# Minibinder mutations against the methyltransferase RsmD

The target was the 16S rRNA (guanine(966)-N(2))-methyltransferase RsmD from Chloroflexota.

Target sequence: MRVEGGSARGIELKAPRSRSVRPTTSLTRQAVFSMLQNSDCPCDVVLDLFAGSGALGIEALSRGASWADFVDNNRESCAVIKQNLERTGFKDRAAVHCMAANRAVAAMERAYDVVFLDPPYDDPSTGDLLAELAASSRLSPGALLVVSHGDRHPLADSYGTLTLTKKRRYGDSHIFIYRKEEQSG

Starting minibinder: MRAVKQFFQQQLLDLKNEEYRERAKAGWREFARAYRKGGPEERRRYEEAFRREMDEFFRRAFAA

Computed backbone of the complex, before any changes:
């Protein structure tokens, strides 16, 4: 697969050989980043919680994000993300964390403008992770959460201050966009 | 909007101070919110005003 836009456009990314879930397609990535480009989100500091090859976080870096944290609990995936960060020249604007997503949410210290949740399959714990994120200090004002999720375990319309603002179907899965409601200021 | 967002993001890449970064992002969110509500003439004015404000903001932030 290739970086779709930005400063690293056209650079080829490696994919992990060991996969139990279908990676985000080029069409889905284009749609996600079109929605982000048209939003009021600054898209500056990004968290990629089920990063796989790192395609989503790397696309964000290519399109102007200052920093991306990549999380995956699979060691092969983490090695692939590091290789892709070197190939794209983004190593100095990123960190790779080989751990479970819920541990990462507890351990990270940054506040993020965008969080990608693209778990390997219709993970039944995705709603719990959304609730944890909503209660955490990991979300900047007006943060967007981009969630890839199937139909087996329905997601709620809200999780604390997170409100579902868009839902789009792509094949057998959906992209949900949640927005953190801002405090009056 | 794309050109203004690219300008803003490019300036942020070089700005290390977290307080200034958060202030800049707050300003972006206010601008983007107003921009979405405006018609074509209002949008042009908002973009011009935002660019002037951010040029001054970043000039001060990099001088600090």
């Amino acid at each position: 697969m290739r970086v779709e836009g930005g400063s690293a456009r056209g650079i080829e990314l490696k994919a992990p050989r060991s996969r139990s879930v279908r990676p985000t397609t080029s069409l889905t990535r284009q749609a996600v980043f079109s929605m982000l480009q048209n939003s009021d989100c600054p898209c500056d500091v990004v968290l990629d919680l089920f990063a796989g090859s790192g395609a989503l976080g790397i696309e964000a870096l290519s399109r102007g994000a200052s920093w991306a944290d990549f999380v995956d609990n699979n060691r092969e995936s983490c090695a692939v993300i590091k290789q892709n960060l070197e190939r794209t020249g983004f190593k100095d604007r990123a960190a790779v964390h080989c751990m479970a997503a819920n541990r990462a949410v507890a351990a990270m210290e940054r506040a993020y403008d965008v969080v990608f949740l693209d778990p390997p399959y219709d993970d039944p714990s995705t709603g719990d992770l959304l609730a944890e994120l909503a209660a955490s200090s990991r979300l900047s004002p007006g943060a967007l959460l981009v969630v890839s999720h199937g139909d087996r375990h329905p997601l709620a319309d809200s999780y604390g201050t997170l409100t579902l603002t868009k839902k789009r179907r792509y094949g057998d899965s959906h992209i949900f966009i949640y927005r953190k409601e801002e405090q009056s200021g | 909007m794309r050109a203004v967002k690219q300008f803003f993001q490019q300036q942020l890449l070089d700005l290390k101070n977290e307080e200034y970064r958060e202030r800049a992002k707050a300003g972006w969110r206010e601008f983007a919110r107003a921009y979405r509500k405006g018609g074509p003439e209002e949008r042009r004015r908002y973009e011009e005003a935002f660019r002037r404000e951010m040029d001054e903001f970043f000039r001060r932030a990099f001088a600090a």

All structures and effects on binding here were computed, and only experiments could confirm them.

## F7D/E22R/K25R/W28F

Binder residues F7 and E22 had no consistent contact with the target. K25, in the binder's second helix, lay against target P42 and formed salt bridges with D44 and D113, while W28 rested on P42 and hydrogen-bonded to the D40 backbone. Predicted binding was reduced. The candidate had no reliable bound pose, and no single mutation could be blamed.

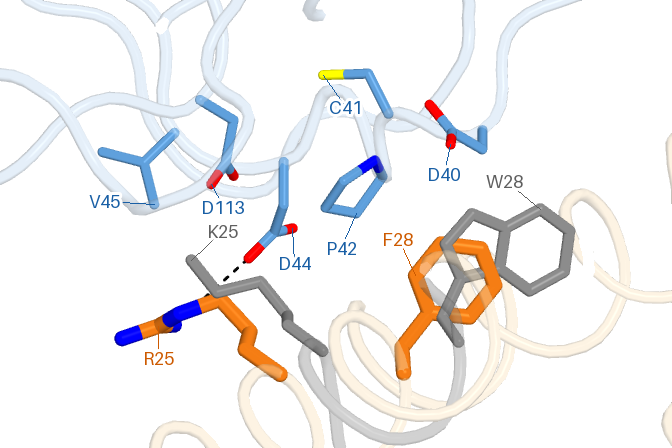
K25R/W28F near target D40, P42, D44 and D113, with old side chains in gray, new ones in orange and target residues in blue. These views use one predicted model apiece and draw its polar contacts as dashes; only those that persist from model to model count as bonds in the text.

## W28M

This candidate replaced only the tryptophan that touched target D40 and P42. The mutation was predicted to be harmful, leaving the binder's placement uncertain. Methionine is flexible and lacks both a flat ring and a hydrogen-bond donor, so it may have covered the proline poorly.

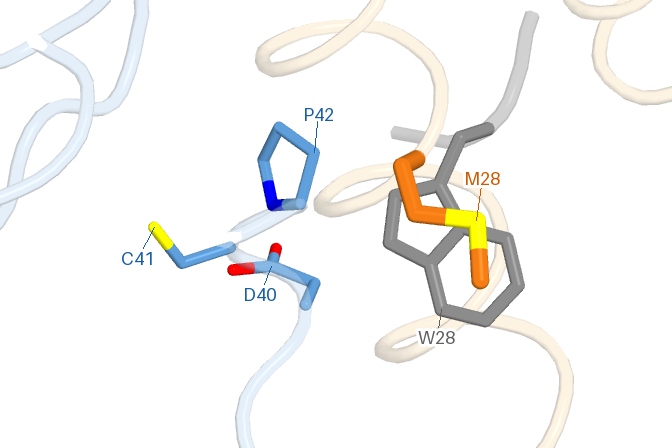
W28M overlaid on the working design's pose, near target D40, C41 and P42.

## W28F

Phenylalanine kept an aromatic ring where W28 had met target P42, but without the NH that could bond to the D40 backbone. Predicted binding fell, and no convincing complex emerged. With the rest of the starting sequence unchanged, the smaller ring apparently could not make up for the lost bond.

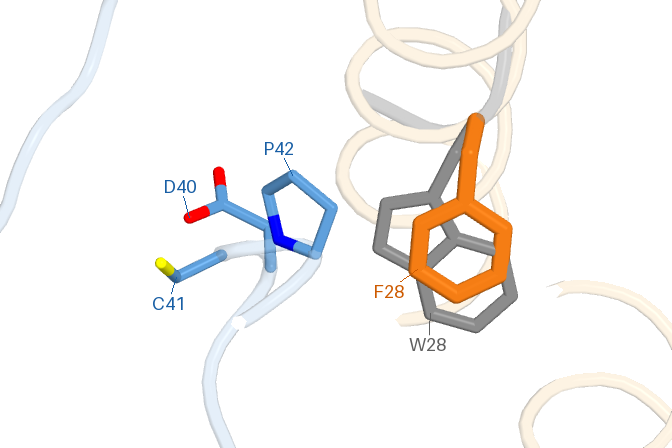
W28F overlaid on the working design's pose, near target D40, C41 and P42.

## K25R/W28F

The same phenylalanine was paired with arginine at K25, the partner of target D44 and D113. The pair was predicted to be harmful and gave no dependable pose. Arginine preserved the charge but did not rescue W28F; its own effect remained unknown.

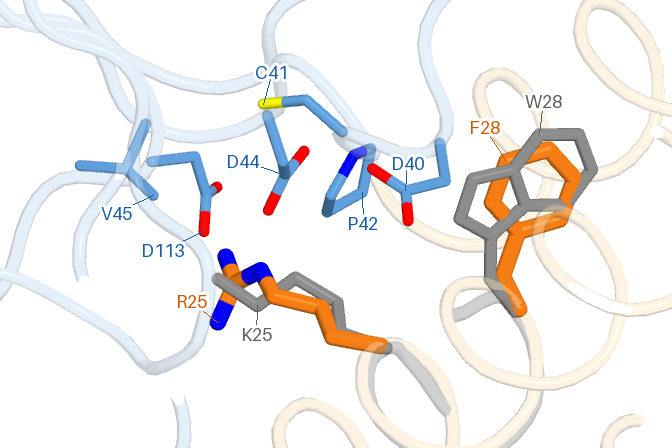
K25R/W28F overlaid on the working design's pose, near target D40, P42, D44 and D113.

## R2M/L12K/L13R/R33H

Binder R2 only grazed target Q37. In the first helix, L12 lay against target D44 and L13 against S66 and R93, while R33 in the second helix formed a salt bridge with E182. The candidate showed reduced predicted binding and could not be placed reliably. Putting a positive charge beside target R93 or weakening the E182 pairing might have contributed, but these effects were not separated.

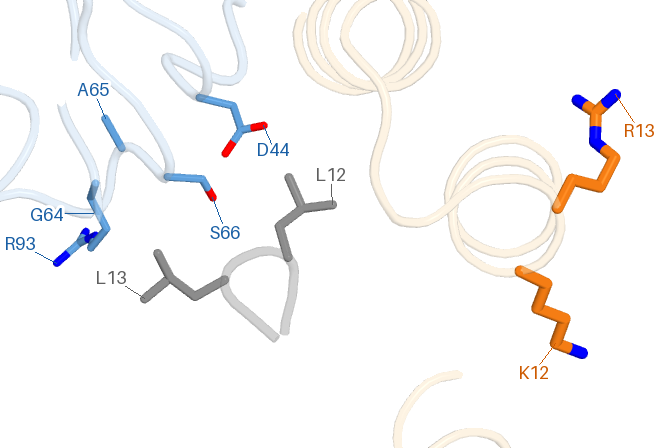
L12K/L13R overlaid on the working design's pose, near target D44, S66 and R93.

## R33Q

Neutral glutamine replaced the arginine that paired with target E182. This was predicted to be harmful, and the binding position became uncertain. The starting interface may have been too marginal to spare that attraction.

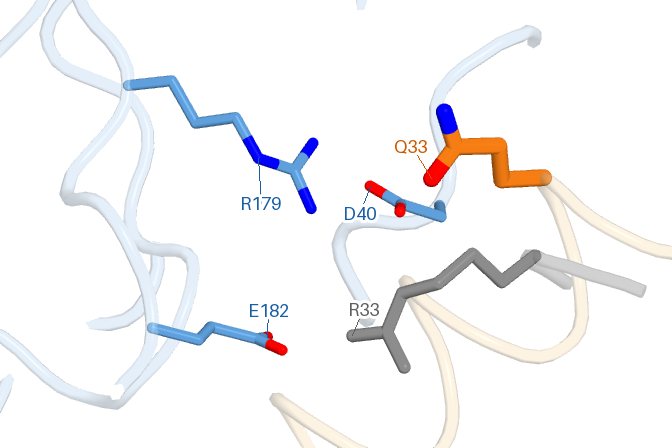
R33Q overlaid on the working design's pose, near target D40, R179 and E182.

## K5R

K5, in the binder's first helix, hydrogen-bonded to the backbone of target L36 and C41 and touched P42. Changing it to arginine reduced predicted binding, with no trustworthy pose. Both side chains can donate hydrogen bonds to backbone carbonyls, so the contacts offered no clear explanation.

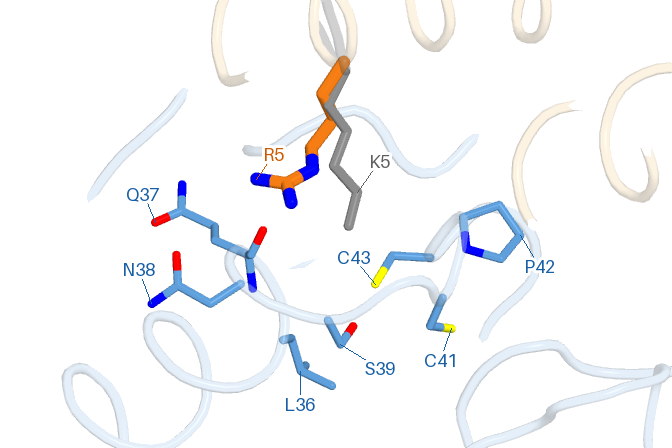
K5R overlaid on the working design's pose, near target L36 through C43.

## A32Q

The small A32 in the binder's second helix sat against target D40. Glutamine there was predicted to be harmful, and the candidate lacked a well-defined pose. The longer side chain may have crowded the target loop.

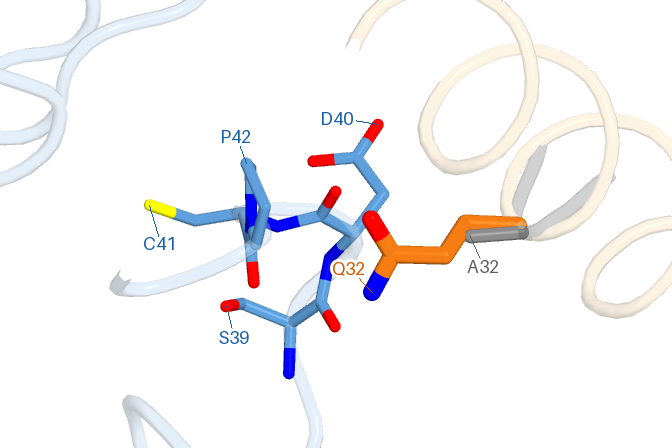
A32Q overlaid on the working design's pose, near target S39, D40, C41 and P42.

## R21Y

R21, also in the binder's second helix, formed a salt bridge with target D44 and a hydrogen bond with S66. With tyrosine in its place, predicted binding was reduced and no reliable complex was found. Tyrosine can hydrogen-bond, but it probably could not replace a positive charge beside the aspartate.

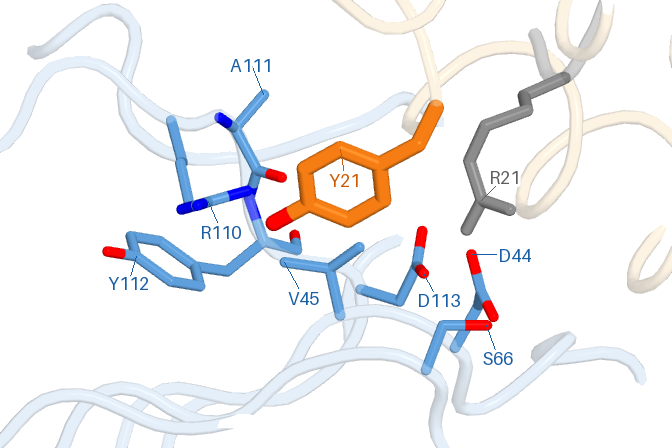
R21Y overlaid on the working design's pose, near target D44, S66 and D113.

## L13G/R21Y/A32I/R33K

These mutations altered the binder residues that touched target S66 and R93 (L13), D44 and S66 (R21), D40 (A32) and E182 (R33). Together they were predicted to be harmful, again without a credible pose. R21Y had already been unfavorable alone, so the other mutations could not be judged. The starting sequence remained the working design.

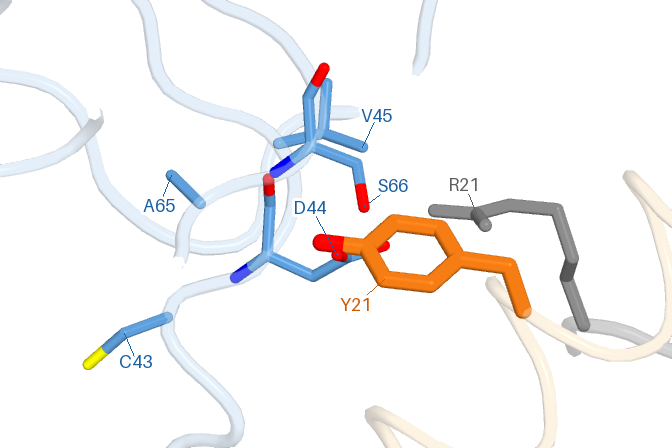
R21Y overlaid on the working design's pose, near target C43, D44 and S66.

## L12M

Methionine replaced the first-helix leucine that lay against target D44. Predicted binding improved, and this candidate became the working design. M12 only brushed target D44 and S66, and binder R21 lost its hydrogen bond to S66, so the contacts did not explain the gain. An unbranched, flexible side chain may simply have fitted this polar patch more easily.

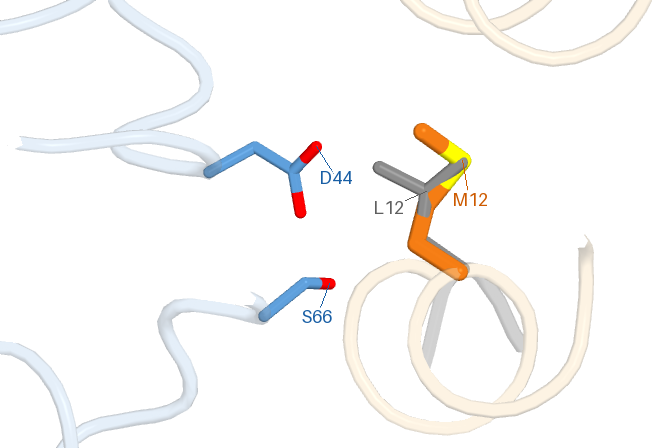
L12M near target D44 and S66.

## K5R/L13I/Y20L/W28F

In the new working design, K5 made only glancing contact with target L36, Q37 and C41 through C43. Binder L13 touched target S66, Y20 had no regular partner, and W28 still rested on P42 and bonded to the D40 backbone. Predicted binding was greatly improved, and all four mutations were carried forward.

R5 lay against target Q37 and hydrogen-bonded to the backbone of Q37, S39 and C41. I13 touched target S66 and R93 and bonded to S66 through its own backbone. F28 gave up the D40 bond and sat against C41 and P42, while L20 stayed clear of the target. Elsewhere, binder Q9 gained a hydrogen bond to the target C43 backbone, the M12 backbone bonded to S66, and R29 met P42.

Arginine's branched tip can reach several carbonyls at once, which suited the exposed backbone of this loop. Yet K5R and W28F had each been unfavorable alone in the starting design. Their value therefore seemed to depend on the surrounding mutations, perhaps through a small shift in how the helices sat, and no one mutation could take the credit.

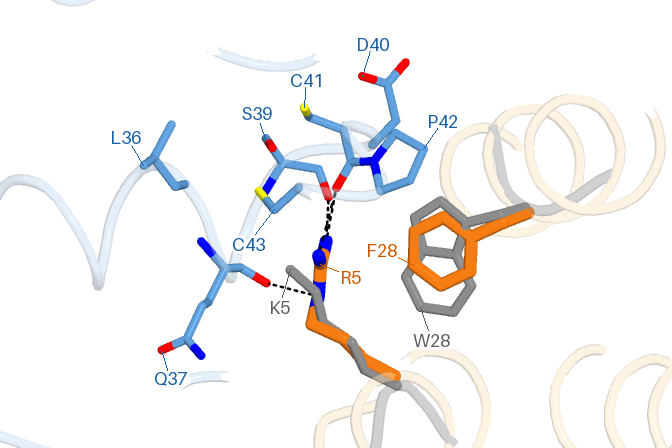
K5R/W28F near target L36, Q37, S39, D40, C41 and P42.

## R21M

Binder R21 had retained its salt bridge with target D44, and this candidate exchanged it for a long, uncharged methionine. The mutation was predicted to be very harmful, and the well-defined pose disappeared. Together with R21Y, this suggested that pairing a positive charge with D44 was central to the interface.

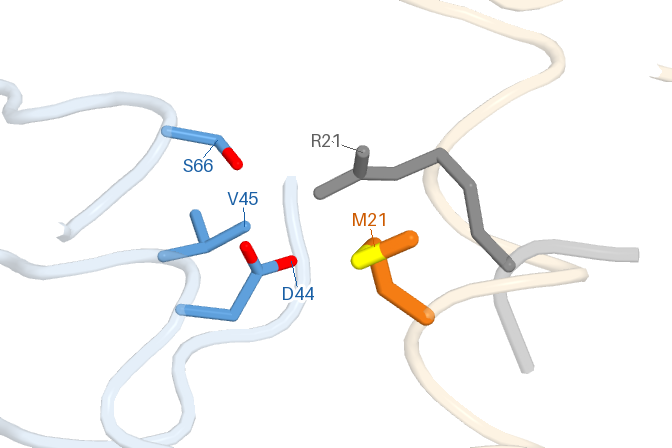
R21M overlaid on the working design's pose, near target D44, V45 and S66.

## R2F/R36N

R2, in the binder's N-terminal loop, had no persistent contact by this stage, and R36 in the second helix only skimmed target N38, S39 and D40. The pair was predicted to be helpful and joined the working design.

N36 hydrogen-bonded to the target N38 backbone, F2 lightly touched Q37, and binder R5 gained a bond to the backbone of target L36. A short amide may have matched the loop edge better than a long, mobile arginine, although neither mutation was tried alone.

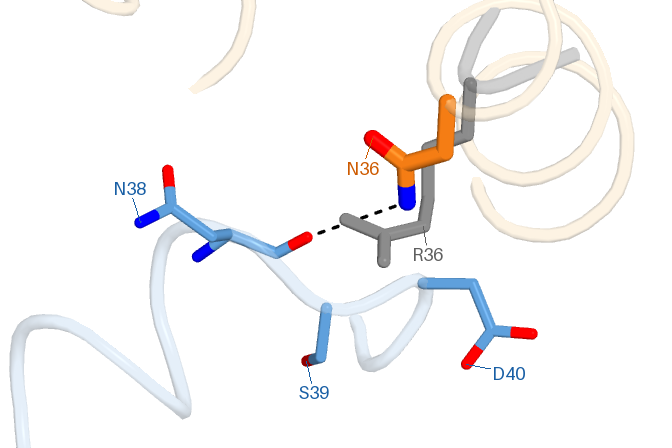
R36N near target N38, S39 and D40.

## F7W

F7, in the binder's first helix, had no stable contact with the target. Enlarging it to tryptophan left predicted binding essentially unchanged, and the mutation was not kept. W7 found no partner either, which likely explained why the extra bulk made little difference.

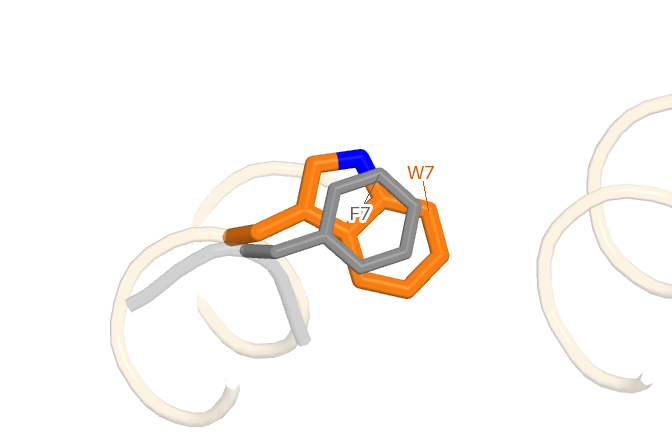
F7W, with no target residue close enough to be drawn.

## Q10E/R33Q

Binder Q10 had no lasting contact with the target. R33 now lay against target D40 and formed salt bridges with D40 and E182, though it was also near the positively charged R179. This candidate had reduced predicted binding and was dropped.

Q33 touched and hydrogen-bonded to target D40, E10 made no regular contact, and binder F2 settled against Q37. Both mutations made the binder more negative, which may have been unfavorable opposite an acidic patch.

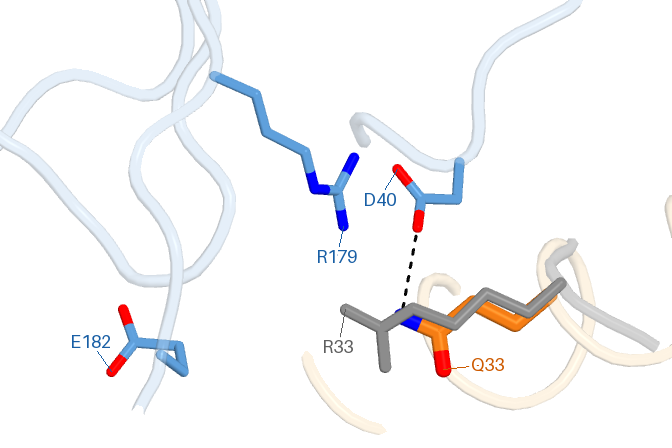
R33Q near target D40, R179 and E182.

## R33Q

This time R33, with its salt bridges to target D40 and E182, was changed without altering Q10. The mutation was predicted to be harmless but offered no gain, so the working design kept arginine.

Q33 again touched and hydrogen-bonded to target D40, while binder R5 lost its bond to the L36 backbone. The new hydrogen bond and relief from R179 repulsion may have offset the lost salt bridges. Binder R29 also paired with E182 in the working design, perhaps explaining why R33 mattered less than at the start. The comparison pointed to Q10E, alone or combined with R33Q, as the cause of the previous candidate's decline.

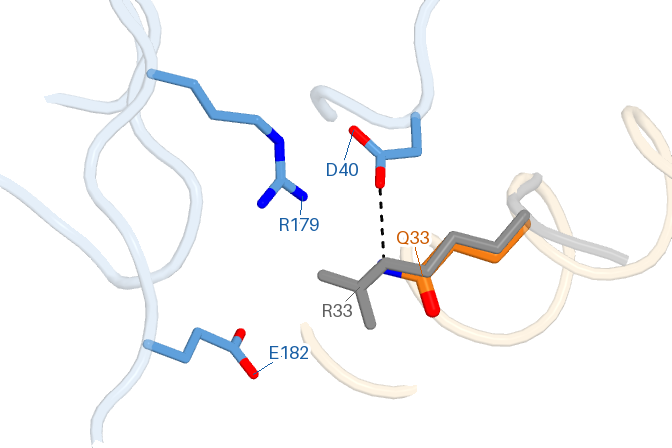
R33Q near target D40, R179 and E182.

## The resulting design

The best design overall carried R2F/K5R/L12M/L13I/Y20L/W28F/R36N. Its modelled interface was well defined, and its predicted binding was much improved over the start.

Final minibinder: MFAVRQFFQQQMIDLKNEELRERAKAGFREFARAYNKGGPEERRRYEEAFRREMDEFFRRAFAA

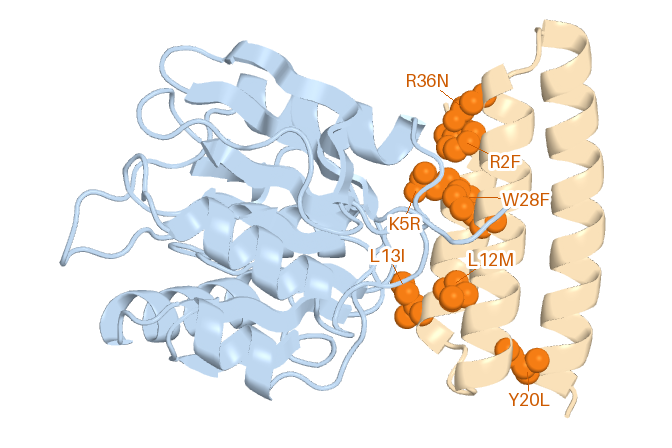
The whole final complex, with the target in pale blue, the binder in pale orange and side chains that differ from the start as orange spheres.

## What the target wants from a binder

The predictions favored positive side chains facing the target's acidic residues. Binder R21 against target D44 had the clearest support, with K25 reaching D44 and D113 and R29 reaching E182. Position 33 accepted arginine or glutamine in the later design.

They also favored hydrogen-bond donors along the target backbone from L36 to C43, supplied by binder R5, Q9 and N36. An aromatic ring at position 28 covered target P42, and a small residue at 32 left room for D40. Hydrophobic M12 and I13 sat near target D44, S66 and R93, with their backbones bonding to S66.

The predictions argued against uncharged residues at binder position 21 and, on thinner evidence, methionine at 28, a larger side chain at 32 and an acid at 10. Extra bulk at 7 added nothing. R5 and F28 were favored only in combination with other mutations, so neither should be assumed to help alone.